User: What surface of the target, a secreted protein, does this antibody Fv cover?

Target: MPKGFKAARSAVIAALESGRYLHAARGDIEVKNLLALGAVSAGDVIEVIRACNGTHYSCSPHHAVPAIEVHVLRRSGWYIKFYFIEPQTWFISVHE

Starting binder: VH: QVQLQESGPGLVKPSQTLSLTCSFSGFSLSISSYSFGWIRQPSGKGLEWLAYIYFDGFEDYNPSLKSRLTISKDTSKNQVSLKITSVTAADTAVYFCARGLHFNFGYWGQGTLVTVSS VL: DIQMTQSTSSLSASVGDRVTITCRASQRVSRFLAWYQQKPGKAVKLLIYYASNLQSGVPSRFSGSGSGTDYTLTISSLQQEDFATYFCQQNLADPTTFGQGTKLEIK

Backbone model:
């Protein structure tokens, strides 16, 4: 479980590079996950994440499962959400 | 059809606070998850990004201007606003609001001129 | 900050001409590059996003290309309504920044 911006950034980049992640969806509205649709590539998302600093980062409990920590990066119109669910699986969504 | 319209004071005196409002038609903030920005253009010069407000209310500011800027959103009025404190002649510009699209600015208003003068 | 340079501030051209406008970034922007059209008193119009993708409703005579630091906007056959100022924008690094603009004028 990563702690803080730098650890979270490293973890999500590693997940994107390895392909070890699943696509998350927003269940409350019909908003398309651009990474899942192939509208943006994993490489594109990694480039954006590398350009982030701590001011772009937030972390909060998942609304449905408070034990799950939800990480969000927001920068220049990008919204990147990711969280870890046992056993060792990242969930990632990208939208604007 | 999506339309944005800026509204501002036209003329502001130095050291005062400039207040701008962007009003929308063709979509609703209470139903839709959209993000918005403010951009300005001094006469004969290039565009400068000022601020961005995400659909969830997170605010992002140009670091060079952050201490003087406040962006806000009013979903009941279908509006986004910008305030710039302690204005000088350097703040004279045409001010644009825009809605985010494709990680860029897809829909812009026509712009409103604000002149800072004694 | 990433500086975007449009080395040509003004271009003169005739209807029917092929026009190329260039934009250079001070560092790599990895195709996070957009092009805009601006006419006085009118809303700015997004033309191209992600370096080469044509925005919905934009005529096919507009195209974008480039990679790394060097990008171009091309108008294949200039029309009367295309006389305007054109800006590039990078959106890889915070803050997002724009080129100074290239004004396309009637010859």

Reply: It covers the turn from Arg74 to Tyr79, a neighboring helix bearing Asp44 and Glu47, and the end of the chain at Glu96. Every structure and binding outcome here is a computational prediction, not a measurement. Numbering runs sequentially along each chain rather than following an antibody scheme.

User: Heavy-chain Gly100, in CDR-H3, has no stable target contact. Does G100N loosen the binder's hold?

Reply: No, the predicted hold becomes firmer, making this variant the reference, the design that mutations build on and are compared with. The asparagine grazes target Gly77 and Glu96, and light-chain Asp94 gains a hydrogen bond to target Ser76. Replacing flexible glycine may steady the loop.

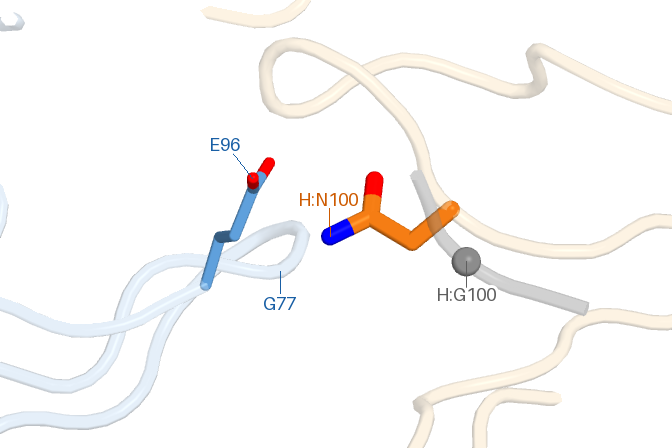
Heavy-chain G100N near target Gly77 and Glu96, with the old side chain gray, the new one orange and target residues blue. Each close-up shows one of several predicted models, with close polar atoms joined by dashes; the text goes by what most predictions agree on, which may be fewer bonds.

User: Heavy-chain Tyr52, in CDR-H2, rests against target Gly77. Is Y52S good or bad for binding?

Reply: Very bad, by prediction. No reliable bound arrangement emerges. Serine is probably too small to cover the backbone that the target's glycine leaves exposed.

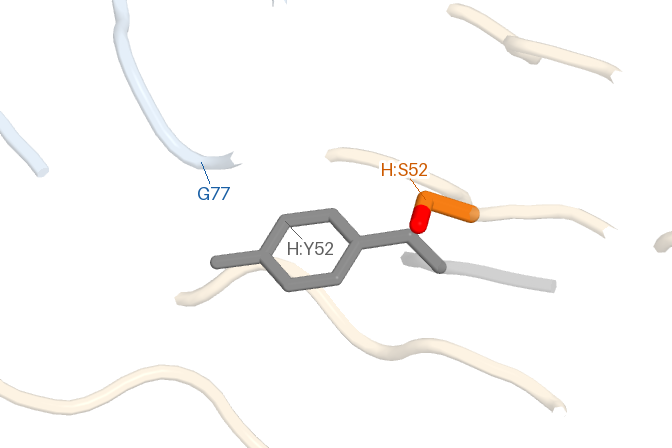
Heavy-chain Y52S near target Gly77.

User: Heavy-chain Phe58 lies against target Arg74, and heavy-chain Asn100 grazes target Gly77 and Glu96. What is the impact of F58V+N100Q?

Reply: Predicted binding strength decreases. Valine still touches target Arg74, while glutamine contacts target Glu96 and hydrogen-bonds to the Gly77 backbone. Heavy-chain Phe55 loses contact with target Arg26. Neither mutation can be blamed alone.

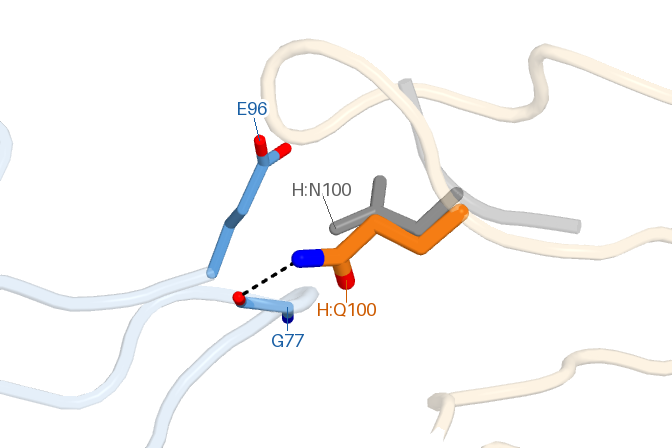
Heavy-chain N100Q near target Gly77 and Glu96.

User: Would heavy-chain N100R, replacing that same lightly touching asparagine, be worth keeping?

Reply: No, predicted binding declines sharply, and the binder cannot be placed with confidence. Arginine may be too bulky here, even with acidic target Glu96 nearby.

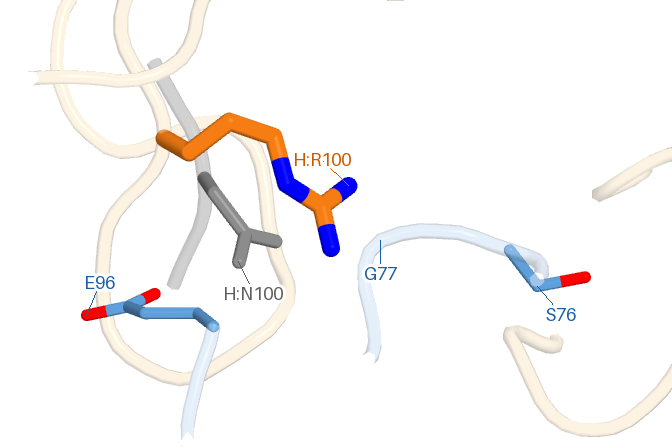
Heavy-chain N100R near target Ser76, Gly77 and Glu96.

User: Light-chain Asp94, in CDR-L3, hydrogen-bonds to target His56 and Ser76 and touches Arg75. How would affinity compare with only D94E changed?

Reply: Expected affinity is comparable, so the reference stands. Glutamate keeps the target His56 and Arg75 contacts without the Ser76 bond, and heavy-chain Asn100 gains a hydrogen bond to target Glu96. Either acid seems to fit.

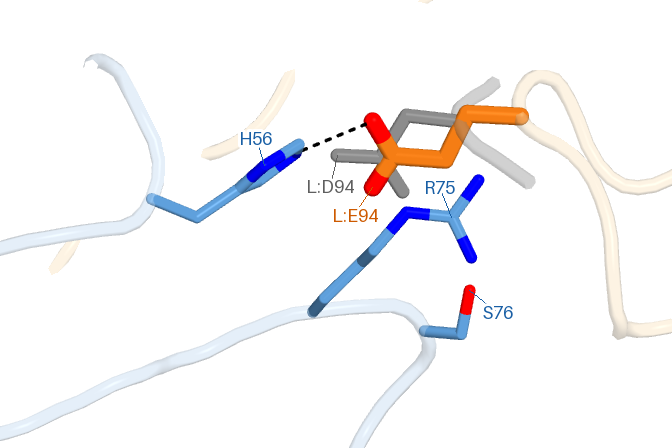
Light-chain D94E near target His56, Arg75 and Ser76.

User: Does heavy-chain F58Q, removing the ring beside target Arg74, weaken the interaction?

Reply: No, the modelled interaction is essentially unaffected. Glutamine also lies against Arg74, suggesting a ring is unnecessary. New heavy-chain contacts with target Tyr79 may offset losses at target Arg26 and Asp44.

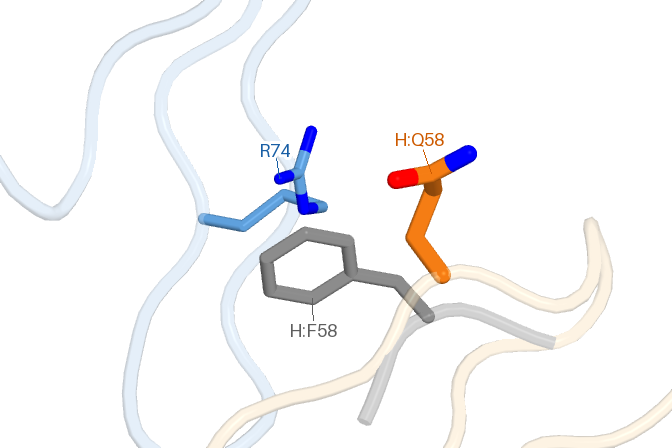
Heavy-chain F58Q near target Arg74.

User: Heavy-chain Asp56, in CDR-H2, forms a salt bridge with target Arg74. Does D56E reduce the hold?

Reply: No, the computed hold is about the same. Glutamate preserves the charge and the bridge, which probably explains the tolerance. Its added contact with target Tyr79 brings no clear benefit.

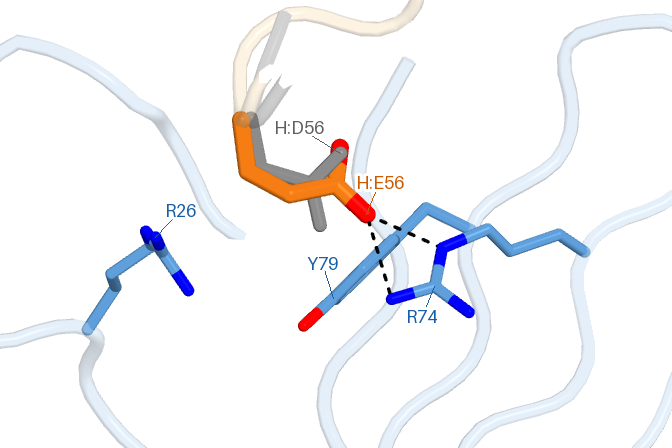
Heavy-chain D56E near target Arg26, Arg74 and Tyr79.

User: Heavy-chain Tyr54 touches target Arg74 and Gly77 and hydrogen-bonds to the turn's backbone. Light-chain Asp94 bonds to target His56 and Ser76. Good or bad: heavy-chain Y54F + light-chain D94L?

Reply: Very bad for predicted binding, with no dependable complex to inspect. Both mutations remove hydrogen-bonding groups, which may leave target partners unsatisfied, but this variant cannot separate their effects.

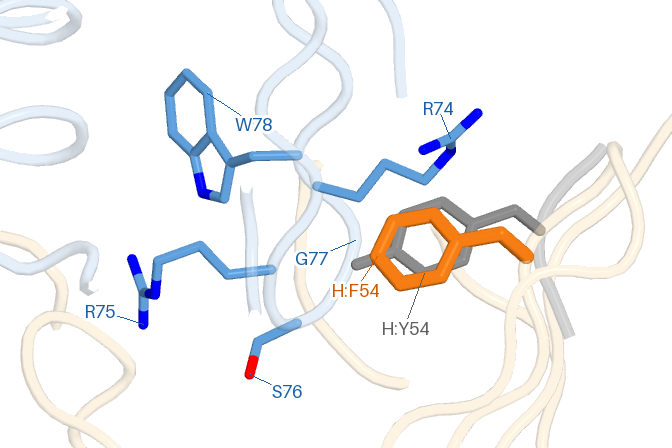
Heavy-chain Y54F near target residues Arg74 through Trp78.

User: Light-chain Phe32, in CDR-L1, sits against target Asp44, Glu47, Val48 and Trp78. Identify the impact of F32V.

Reply: Computed binding strength decreases. Of those target residues, valine reaches only Trp78. The larger ring apparently spans the gap between helix and turn, which a short branched side chain cannot do.

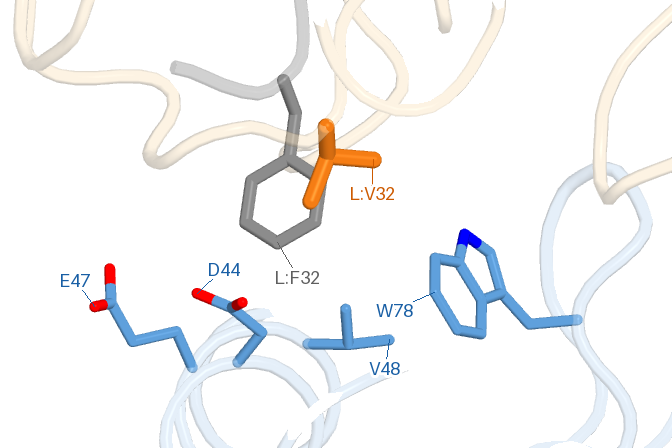
Light-chain F32V near target Asp44, Glu47, Val48 and Trp78.

User: Heavy-chain Tyr54 bonds to the turn's backbone, while heavy-chain Phe103, in CDR-H3, touches target Leu34, Val40, Trp78, His95 and Glu96. Would Y54F+F103T be worth adopting?

Reply: Yes, predicted binding improves, and this becomes the reference. Heavy-chain Phe54 gives up the hydrogen bonds but nestles against target Arg74, Arg75, Trp78 and Tyr79. Threonine touches target Gly77, Trp78 and Glu96, retaining a bond from its own backbone to Glu96. Heavy-chain Trp49, Tyr52 and Asp60 gain contacts with the turn, suggesting a closer fit there, though neither mutation earns the credit alone.

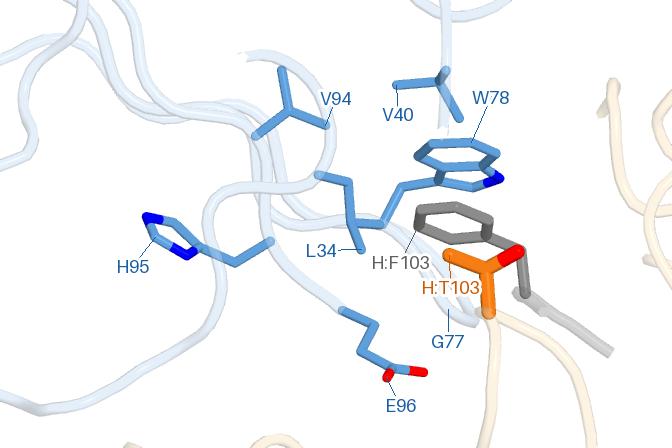
Heavy-chain F103T near target Leu34, Val40, Gly77, Trp78, His95 and Glu96.

User: Heavy-chain Ser33, in CDR-H1, brushes target Val31, and light-chain Asp94 bonds to target His56. How would heavy-chain S33D + light-chain D94E compare with the reference?

Reply: Predicted affinity is roughly unchanged. The new aspartate finds no lasting partner and the glutamate keeps the His56 bond, so the interface seems little disturbed.

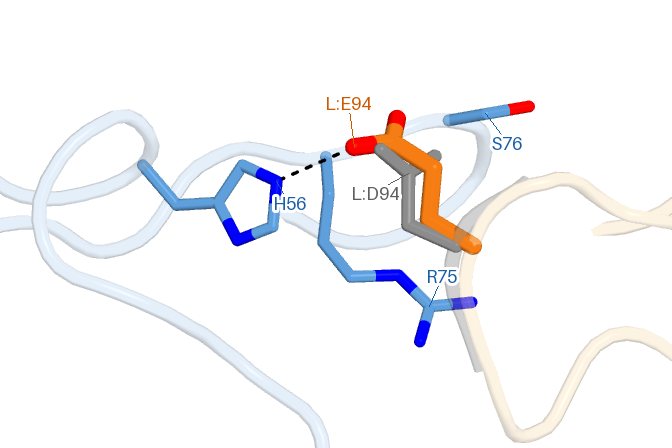
Light-chain D94E near target His56, Arg75 and Ser76.

User: Heavy-chain Glu59, in CDR-H2, makes no consistent target contact. Does E59D weaken the interaction?

Reply: No, the predicted interaction is essentially unaffected. Aspartate also lacks a target partner, and contacts gained and lost elsewhere, mainly around target Glu96, may balance out.

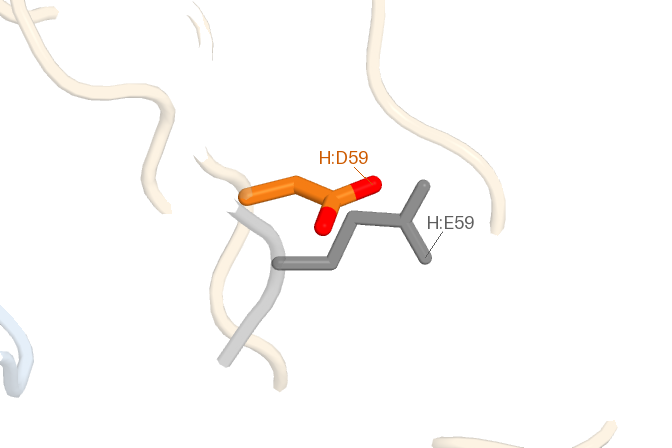
Heavy-chain E59D, with no target residue close enough to draw.

User: Light-chain Leu92, in CDR-L3, touches target Glu47 and Val48, and its backbone bonds to target Arg75. Does L92Y reduce the hold?

Reply: Yes, the modelled hold is greatly reduced. Tyrosine keeps the backbone bond but trades target Val48 for Ala51, and packing elsewhere against target Arg75 and His56 is lost. The bigger ring may push the binder out of position.

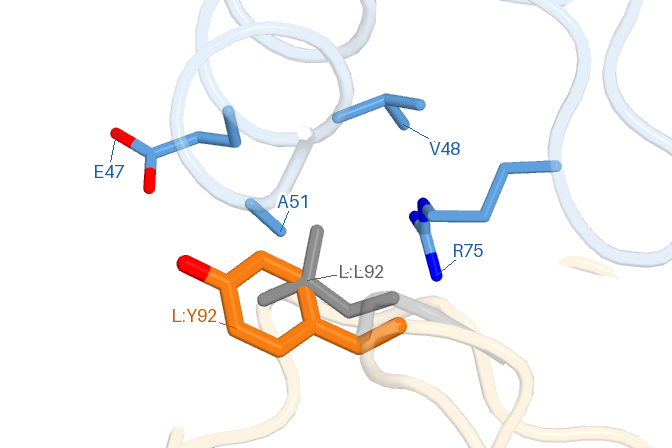
Light-chain L92Y near target Glu47, Val48, Ala51 and Arg75.

User: Heavy-chain Asp56 still pairs with target Arg74. Is D56K good or bad for binding?

Reply: Very bad in the prediction, which yields no trustworthy placement. Unlike glutamate, lysine reverses the charge and probably repels that arginine.

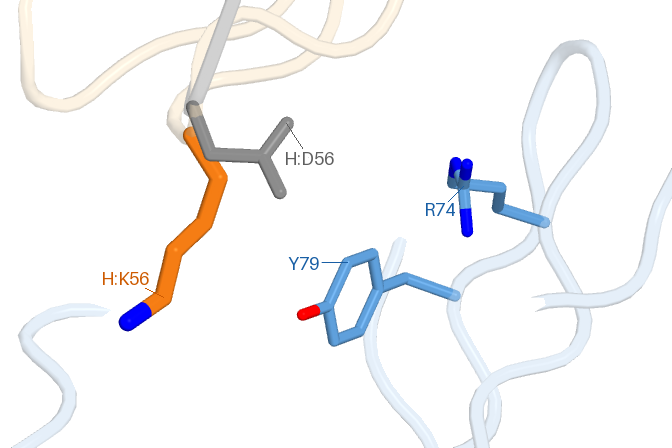
Heavy-chain D56K near target Arg74 and Tyr79.

User: Heavy-chain Phe54 contacts target Arg74, Arg75, Trp78 and Tyr79. What does F54E do to binding strength?

Reply: Predicted strength falls steeply, leaving the bound arrangement uncertain. Despite the nearby arginines, this spot appears to need a broad ring, and burying a charge could be costly.

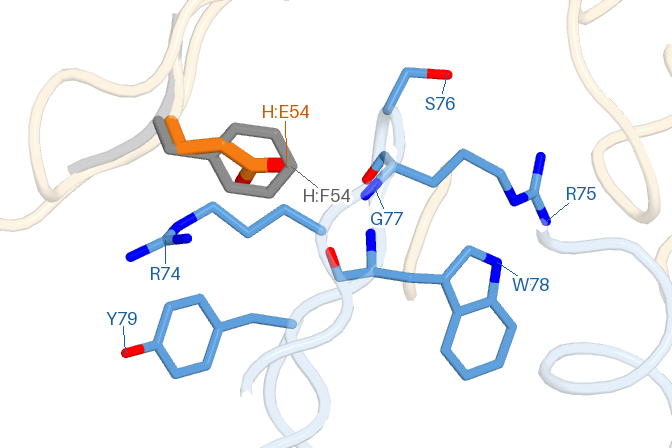
Heavy-chain F54E near target residues Arg74 through Tyr79.

User: Heavy-chain Phe58 still leans on target Arg74. Would F58L be worth keeping?

Reply: Yes, computed binding improves, making this the reference. Leucine touches both target Arg74 and Tyr79. Heavy-chain Asp56 exchanges its salt bridge for a hydrogen bond to target Tyr79, while heavy-chain Ser35 and Phe55 gain contacts with target Glu96 and His95, respectively. A smaller hydrophobic side chain may let CDR-H2 settle more snugly.

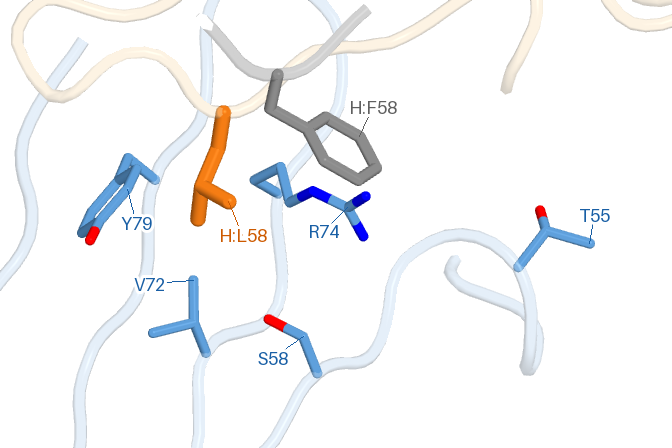
Heavy-chain F58L near target Thr55, Ser58, Val72, Arg74 and Tyr79.

User: Heavy-chain Thr103 touches target Trp78 and bonds through its backbone to target Glu96. Light-chain Arg31 forms a salt bridge with target Asp44 and bonds to the target Ala39 backbone. How would heavy-chain T103A + light-chain R31G compare?

Reply: Expected affinity is far lower than for the reference. Alanine keeps the target Trp78 contact but loses the Glu96 bond, and glycine holds nothing steadily. Losing either polar anchor could be responsible.

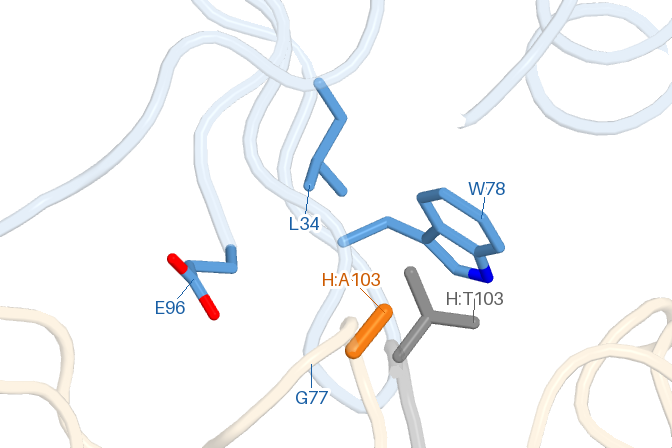
Heavy-chain T103A near target Leu34, Gly77, Trp78 and Glu96.

User: Which design comes out best overall?

Reply: The one carrying heavy-chain Y54F+F58L+G100N+F103T, with the light chain unchanged. Its predicted binding is far better than the starting design's, though confidence in the modelled interface is moderate.

Final binder: VH: QVQLQESGPGLVKPSQTLSLTCSFSGFSLSISSYSFGWIRQPSGKGLEWLAYIFFDGLEDYNPSLKSRLTISKDTSKNQVSLKITSVTAADTAVYFCARNLHTNFGYWGQGTLVTVSS VL: DIQMTQSTSSLSASVGDRVTITCRASQRVSRFLAWYQQKPGKAVKLLIYYASNLQSGVPSRFSGSGSGTDYTLTISSLQQEDFATYFCQQNLADPTTFGQGTKLEIK

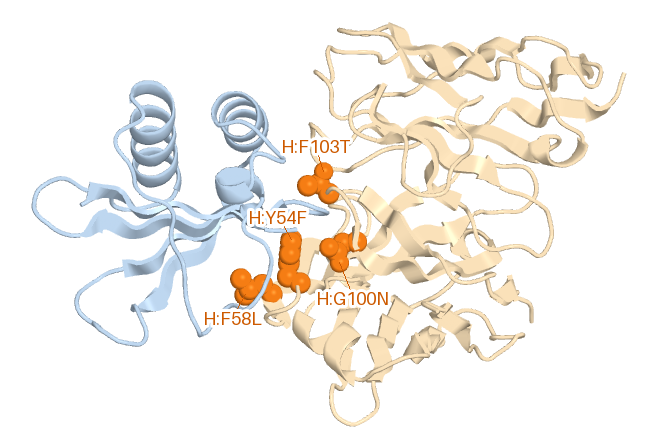
The whole final complex, with the target pale blue, the binder pale orange and side chains that differ from the start as orange spheres.

User: What does this target want from a binder?

Reply: The predictions favor close packing around the target's Arg74 to Tyr79 turn, with aromatic rings at heavy-chain 52 and 54 and leucine at heavy-chain 58. They favor an acid at heavy-chain 56, which can pair with target Arg74 or hydrogen-bond to Tyr79. Near target Glu96 they favor compact polar residues: asparagine at heavy-chain 100 and threonine at 103, although the threonine's gain appears only together with Y54F.

Along the target helix, they favor a ring at light-chain 32 and leucine at 92, with light-chain Arg28 and Arg31 meeting target Glu47 and Asp44. Those salt bridges are not tested in isolation. Either acid at light-chain 94 suits target His56.

They argue against shrinking the rings at heavy-chain 52 or light-chain 32, adding bulk at heavy-chain 100 or light-chain 92, and placing a positive charge at heavy-chain 56 or a negative one at 54. Paired mutations that strip away polar anchors on both chains also fare poorly.